Fitting a nanobody to a DUF5655 domain

A surface made of β-strands and the loops beside them poses an awkward chemical problem. Aromatic and aliphatic side chains lie among threonines, glutamines and charged groups, so a binder has to cover the greasy parts without stranding the polar ones. Our example was such a site on a DUF5655 domain-containing protein from Brevibacterium, and the binder was a nanobody.

The target sequence: MTGPDTLFPGSLRAHYEAFASSIAAAGGAEEQFARTQVAYRVKRQFAWLTPVTRTRSLLTLDMYEPHEDPVVDEIIPFRADKFTHQITVDSAETITLVANRNWFELARAWGGKEGPTAAQ

The starting nanobody: QVQLQESGGGLVQAGGSLRLSCAVSGSPLYYISQDWYRQAPGKQRELVASLIGRRRTLYADSVKGRFTITRDNAKNTVYLQMNSLKPEDTAVYYCHALTFSRGDLVEADEYWGQGTQVTVSS

Computed backbone of the complex, before any changes:
Amino acid sequence: MTGPDTLFPGSLRAHYEAFASSIAAAGGAEEQFARTQVAYRVKRQFAWLTPVTRTRSLLTLDMYEPHEDPVVDEIIPFRADKFTHQITVDSAETITLVANRNWFELARAWGGKEGPTAAQ
Amino acid sequence: QVQLQESGGGLVQAGGSLRLSCAVSGSPLYYISQDWYRQAPGKQRELVASLIGRRRTLYADSVKGRFTITRDNAKNTVYLQMNSLKPEDTAVYYCHALTFSRGDLVEADEYWGQGTQVTVSS
């Protein structure tokens, strides 16, 4: 069965724990483990953490607006109200930087279908 | 669905160069990572190079400064430029991708190529 011990071994575990804590601090969401990643859902999935190497993971967030920032590797503009942000996670500190920008709250609002103006 | 097809392997003398290609076919995709692994006889498969997202790269210490991973978005092809080749680089090289479907992030999908042999003679 896929869970934190299987999917985030070694140094990756700190990435997962910071991610889970940040989601809880943003209001909580349903945790969903897949074979390759963990995701969080309100009405839809809005945040994912995916192991990439033994020491790096990828954080993916859906938000209503694009948020340009040096920590963001890529923003994929799927449509007018869906911008997927990809952030390489080198350490748990990367997750903290994202949390300090309130992006977990914004992503959770997107996952709850709260609308772009309600998230401000 | 997504298929990965390697090419460009072969026999080369030490100090030489090769460029491996991995052509990706199927539906339009977004990538979590695109990677090259290698496996020498009797050894475990090891990560050689990784392209994470659009521009973040990672290399195994044994190949840093000699190998370069790149992507041609127009051709949907990933390359591994291998310079200053050594006999210890001899292995089967596999391309690998973690992806998601356009507009669908519910599940990440994992794909492997069939492998291409690189043999570096001394």

Every structure and binding outcome here was computed, and none was measured. Residues are numbered sequentially along each chain, without an antibody numbering scheme, and substitutions always refer to the binder.

In the starting design, our first lead, CDR1 lay against the target's strands, with Tyr30 on target Ile76 and Phe78, and Ile32 on target Thr50 and Leu58. In CDR2, binder Arg56 paired with target Asp90, while the CDR3 backbone hydrogen-bonded to target Thr36, Gln37, Trp48 and Lys82.

In the first trial, the Val106→Gly variant was built from the current lead, and it was predicted to be the weaker binder. This CDR3 valine had only grazed target Gln37, Gln45 and Trp48. The variant could not be placed reliably on the target, but glycine may have made the loop too flexible.

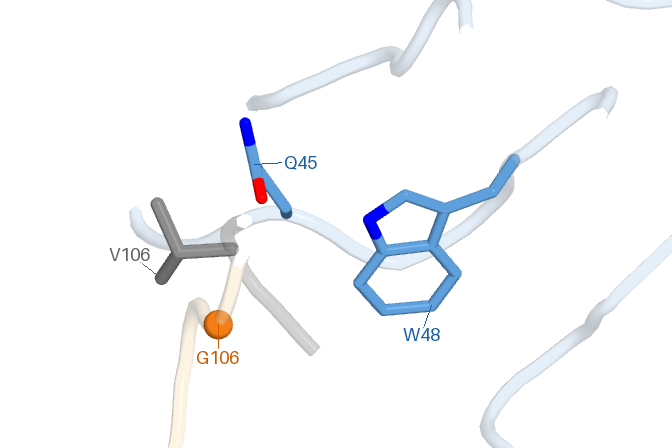
Val106→Gly near target Gln45 and Trp48, with the old side chain in gray, the new in orange and target residues in blue, as in all the close-ups. Throughout, dashed lines are the polar contacts of just the one model drawn; a bond that most other predictions lack is treated as absent in the text.

Glu110→His, also in CDR3, produced looser predicted binding than the current lead. The glutamate had formed a salt bridge with target Arg35, which a mostly neutral histidine could not replace. That was a plausible cost, though no dependable structure emerged to confirm it.

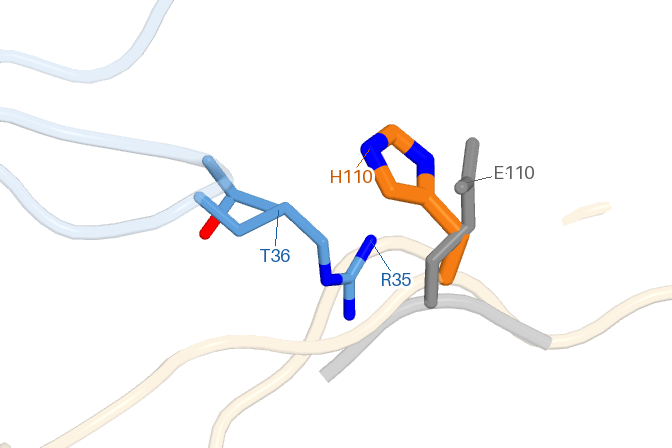
Glu110→His near target Arg35 and Thr36.

In the model, Val106→His appeared to leave the binder far worse at binding. Its position on the target was again uncertain. With both a smaller and a larger residue faring poorly, valine's compact, branched shape seemed to matter more than its light contacts suggested.

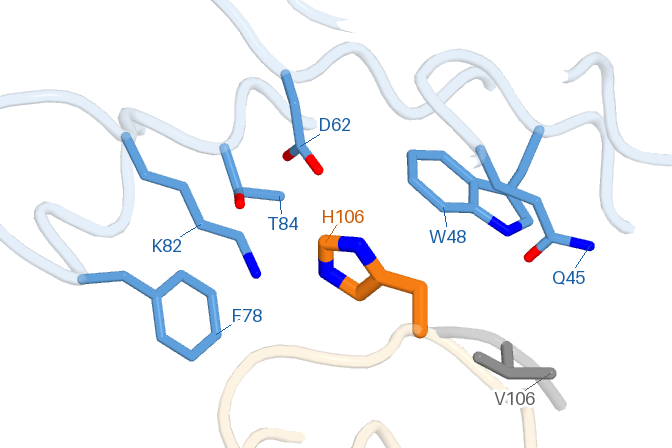
Val106→His with target Gln45, Trp48, Phe78 and Lys82.

Next came Gly53→Gln and Arg55→Lys in CDR2, with Leu98→Phe in CDR3, and the variant was predicted to bind much more weakly than the current lead. All three original residues had skirted the target: Gly53 by Glu74 and Gln86, Arg55 by Val72 and Asp73, and Leu98 by Pro51. Added bulk might have crowded the interface, but there was no trustworthy structure and no way to assign blame.

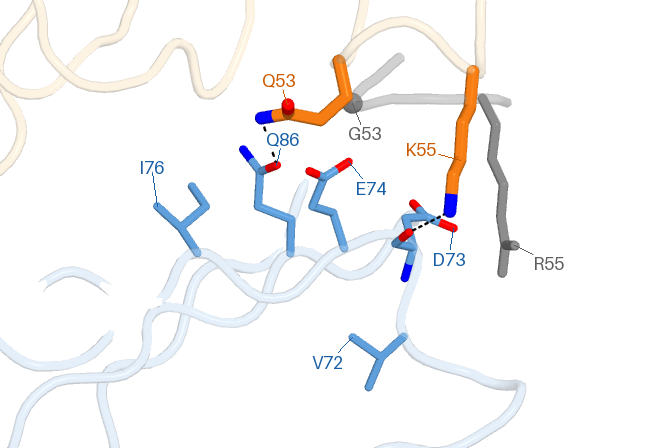
Gly53→Gln and Arg55→Lys near target Val72, Asp73, Glu74 and Gln86.

A variant combining Arg56→Asn, Phe100→Trp and Glu110→Val was the weaker binder in the prediction. It removed the charges behind two salt bridges, to target Asp90 and Arg35, and enlarged the CDR3 ring that had rested on target Phe78. The model settled on no clear arrangement, so the lost charge pairs remained only suspects.

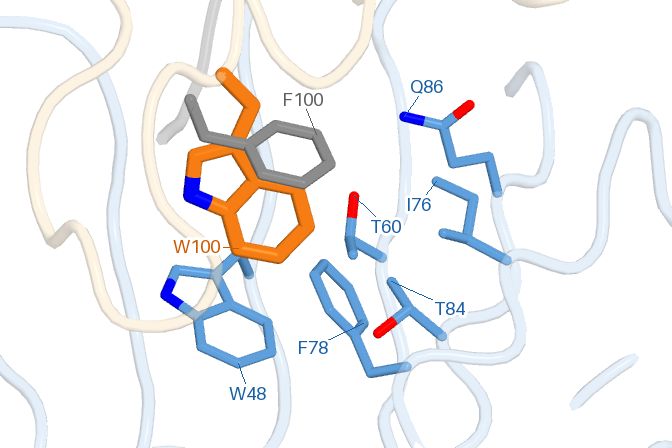
Phe100→Trp with target Trp48, Thr60, Phe78 and Thr84.

Phe100→Trp alone produced predicted binding about equivalent to the current lead's, and was not kept. The larger ring left target Phe78 and settled against Trp48, Thr60 and Thr84, apparently an even trade. This suggested that the previous loss had come from the substitutions at positions 56 and 110, singly or together.

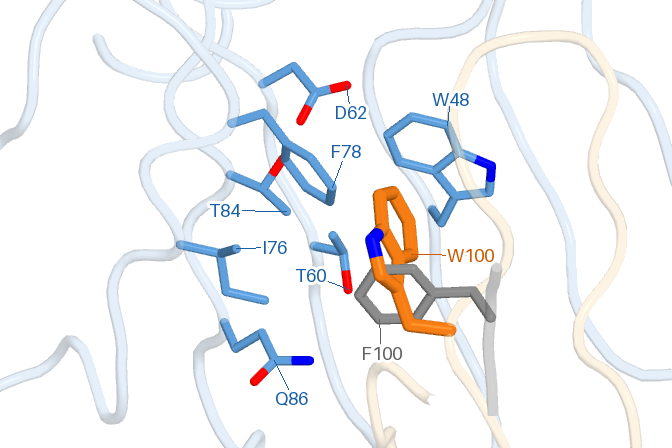
Phe100→Trp among target Trp48, Thr60, Phe78 and Thr84.

Together, Ile32→Val, Leu58→Glu and Phe100→Tyr appeared in the model to leave the binder far better at binding. Val32 kept the contacts with target Thr50 and Leu58. In CDR2, where leucine had simply leaned on target Thr53, Glu58 also hydrogen-bonded to it and formed a salt bridge with target Arg56. Tyr100, with its added hydroxyl, left target Phe78 to lie against Gln37 and hydrogen-bond to Gln37 and Trp48. The backbone of binder Leu105 also exchanged target Trp48 for Gln45 as a partner.

Matching polar groups to polar neighbors probably helped, though the credit could not be divided. All three substitutions were carried forward in what became the current lead.

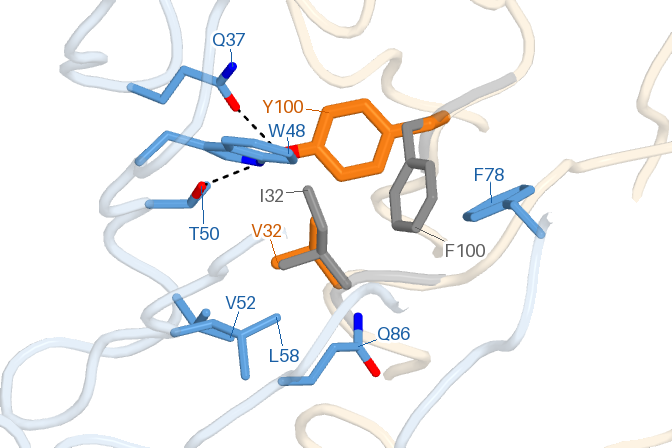
Ile32→Val and Phe100→Tyr with target Gln37, Trp48, Thr50 and Leu58.

Set against this lead, the Val32→His variant was predicted to bind far more weakly. Histidine still touched target Thr50 and Leu58 and added a hydrogen bond to Gln37, but binder Tyr100 lost its hold on target Gln37 and Trp48. A polar ring seemed a poor fit for this aliphatic spot, and a regained salt bridge from binder Glu110 to target Arg35 did not compensate.

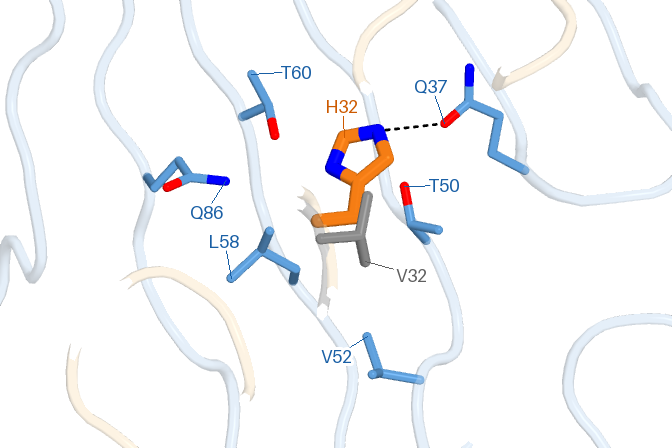
Val32→His beside target Gln37, Thr50 and Leu58.

The variant carrying Glu58→Asp, Val106→Ser and Ala108→Pro was computed to be much the weaker binder. Asp58 preserved the salt bridge to target Arg56 and bonded to both Thr53 and Thr55, while Ser106 kept valine's backbone bond to target Gln37. In CDR3, however, Pro108 lost alanine's backbone bond to target Thr36, and binder Leu105 lost its bond to target Gln45. The contacts pointed toward that loop without isolating a cause.

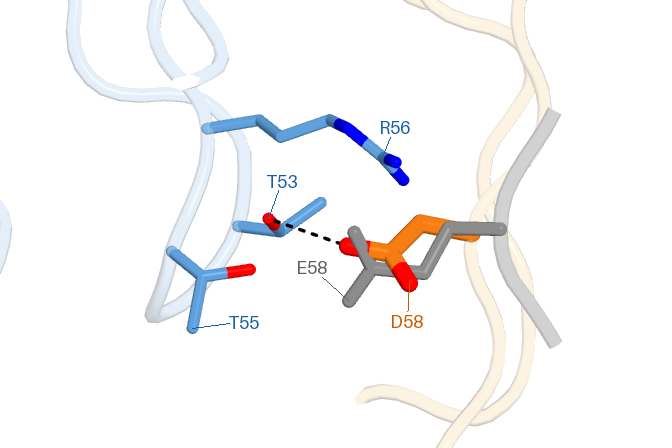
Glu58→Asp with target Thr53, Thr55 and Arg56.

Val32→Ile, Ser33→Lys and Tyr100→Asn produced roughly the same predicted binding as the current lead, which stayed in place. Ile32 sat as valine had. Where serine had only brushed target Val52, Lys33 lay against it and bonded to its backbone. Asn100 gave up tyrosine's hydrogen bonds, and binder Leu105 lost its bonds to target Gln37 and Gln45, although binder Val106 and Glu107 found new contacts. Gains may have offset losses, so tyrosine was not indispensable in this combination.

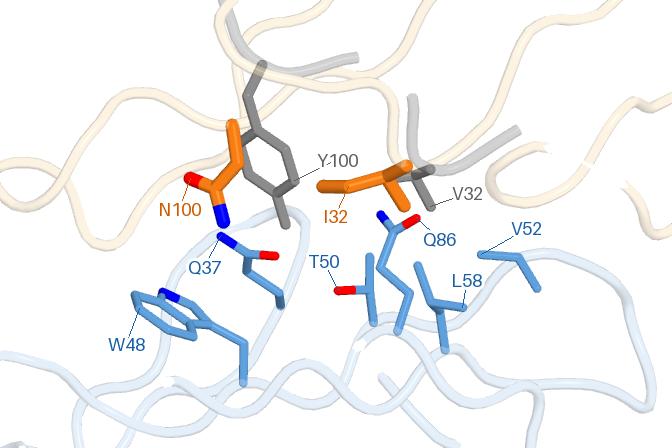
Val32→Ile and Tyr100→Asn with target Gln37, Trp48, Thr50 and Leu58.

Tyr30→Lys, Val32→His and Arg54→Asn appeared to make the modelled binder far worse. Lys30 retained target Ile76 and Phe78 but lost tyrosine's contact with Thr84, and Asn54 hardly reached target Glu74, where arginine had rested. His32 again bonded to target Gln37 as binder Tyr100 lost its bonds. Since histidine alone had been so costly, this said little about the other two.

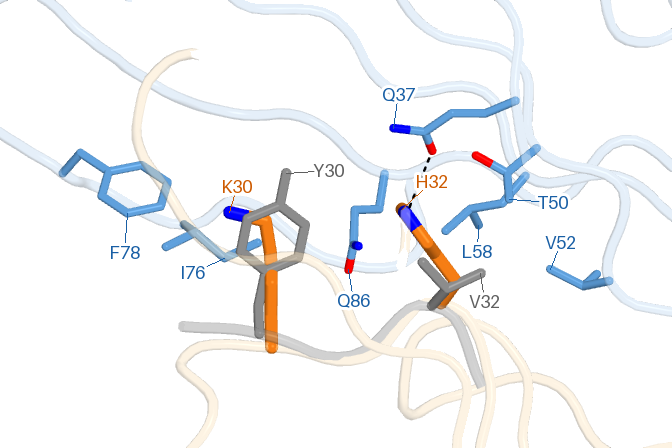
Tyr30→Lys and Val32→His with target Gln37, Thr50, Leu58, Ile76 and Phe78.

So, Arg55→Asn, Glu58→Arg and Tyr100→Phe versus the current lead: the variant was predicted to bind far more weakly. It could not be positioned with confidence, leaving us to reason from chemistry. Asn55 could not keep the lead's salt bridge to target Asp73, Arg58 would bring a positive charge toward target Arg56, and Phe100 lacked the hydrogen-bonding hydroxyl. Any of these could have contributed.

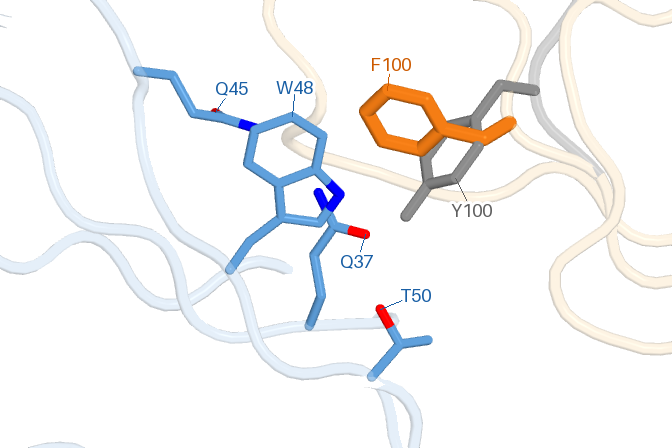
Tyr100→Phe, with the variant laid onto the earlier design's pose, near target Gln37, Gln45, Trp48 and Thr50.

The Arg54→Gly variant was built next, and it was predicted to be the stronger binder. This CDR2 arginine had lain against target Glu74 without forming a salt bridge, and glycine made almost no contact. The contacts did not explain the gain, though glycine may have eased the loop's turn. The substitution was kept, and this design became the current lead.

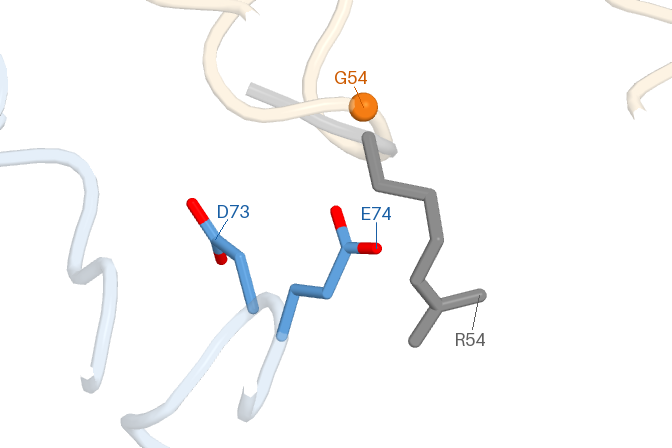
Arg54→Gly near target Asp73 and Glu74.

Tyr30→Arg, Asp109→Ser and Glu110→His produced looser predicted binding than the current lead. Of tyrosine's target partners, Ile76, Phe78 and Thr84, arginine kept only Ile76, and binder Arg56 lost its salt bridge to target Asp90. By now neither of the two CDR3 acids had a steady target contact to lose. Poorer cover of the hydrophobic patch was one possible cause.

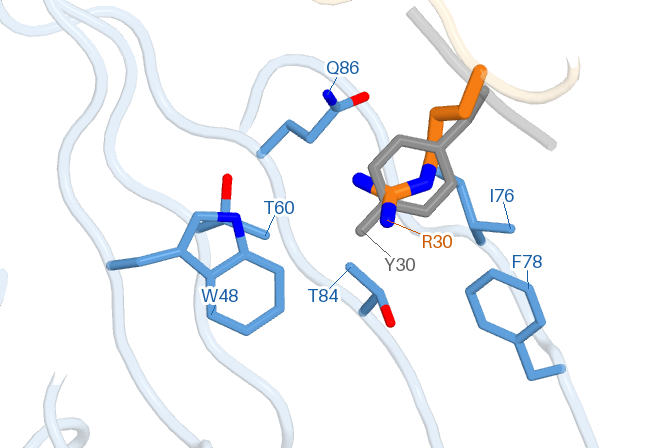
Tyr30→Arg with target Ile76, Phe78 and Thr84.

In the model, Ala108→Pro by itself appeared to leave the binder far worse at binding. Proline still touched target Thr36, but alanine's backbone hydrogen bond to it was gone. Proline has no amide hydrogen to donate and restricts the backbone, either of which could explain the loss here and may have contributed in the earlier combination.

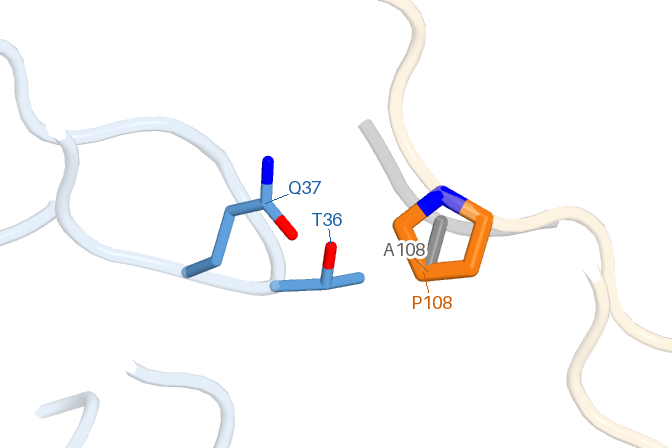
Ala108→Pro beside target Thr36 and Gln37.

Val106→Gly was then compared with the current lead, and the variant was predicted to bind much more weakly. Glycine kept the backbone bond to target Gln37 and added one to Gln45, but binder Leu105 lost its bond to Gln37 and binder Tyr100 no longer lay against that residue. As before, valine seemed to serve by shaping the loop.

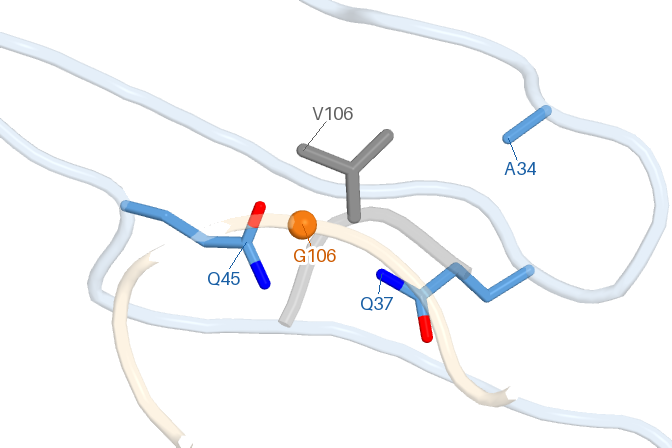
Val106→Gly with target Ala34, Gln37 and Gln45.

A variant with Tyr30→Arg, Val106→Gly and Glu110→His was by far the weaker binder in the prediction. Arg30 this time retained all of tyrosine's partners, His110 only skimmed target Thr36, and new salt bridges formed to target Lys82 and Arg35. Yet binder Gly106 and Leu105 lost their backbone bonds to target Gln37, and further bonds to target Gln45 and Trp48 disappeared. The glycine, already costly alone, could have accounted for the result.

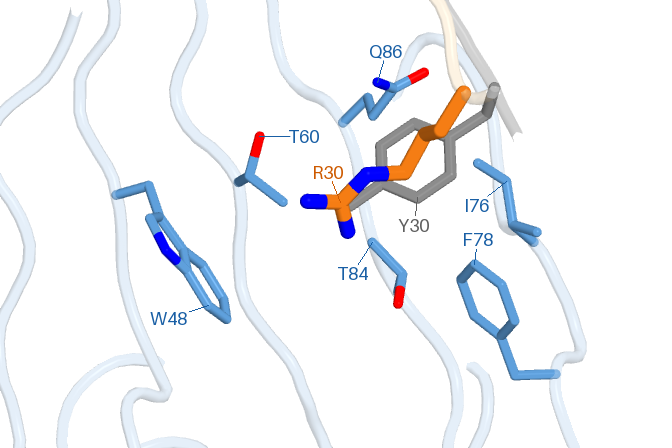
Tyr30→Arg with target Ile76, Phe78, Thr84 and Gln86.

The best design overall therefore carried Ile32→Val, Arg54→Gly, Leu58→Glu and Phe100→Tyr. It was predicted to bind far better than the starting nanobody, with a confidently modelled interface.

Its sequence: QVQLQESGGGLVQAGGSLRLSCAVSGSPLYYVSQDWYRQAPGKQRELVASLIGGRRTEYADSVKGRFTITRDNAKNTVYLQMNSLKPEDTAVYYCHALTYSRGDLVEADEYWGQGTQVTVSS

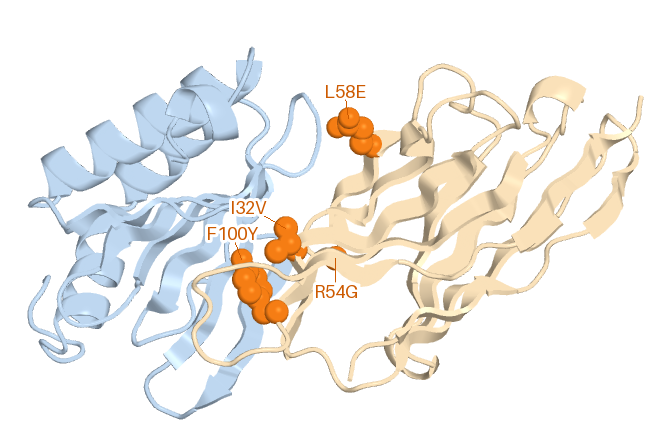
The whole final complex, with the target in pale blue, the binder in pale orange and the side chains that differ from the start as orange spheres.

So what did this target want? On the strands, the predictions favored tyrosine at binder position 30, covering target Ile76, Phe78 and Thr84, and a branched aliphatic residue at 32, against target Thr50 and Leu58. In CDR2 they favored glycine at 54. The best design also had an acid at 58, facing target Thr53 and Arg56, and arginines at 55 and 56, by target Asp73 and Asp90, although those three positions were never tested alone.

In CDR3, the predictions favored a backbone able to hydrogen-bond from positions 105 through 108 to target Arg35, Thr36, Gln37 and Gln45, with valine at 106 and alanine at 108. Tyrosine at 100 suited target Gln37 and Trp48, though that position showed some tolerance. They argued against histidine at 32, glycine or histidine at 106 and proline at 108, and, less firmly, against losing Glu110 or putting a positive charge at 30 or 58. Above all, they favored keeping the CDR3 backbone seated on the target, since new contacts elsewhere seldom made up for disturbing it.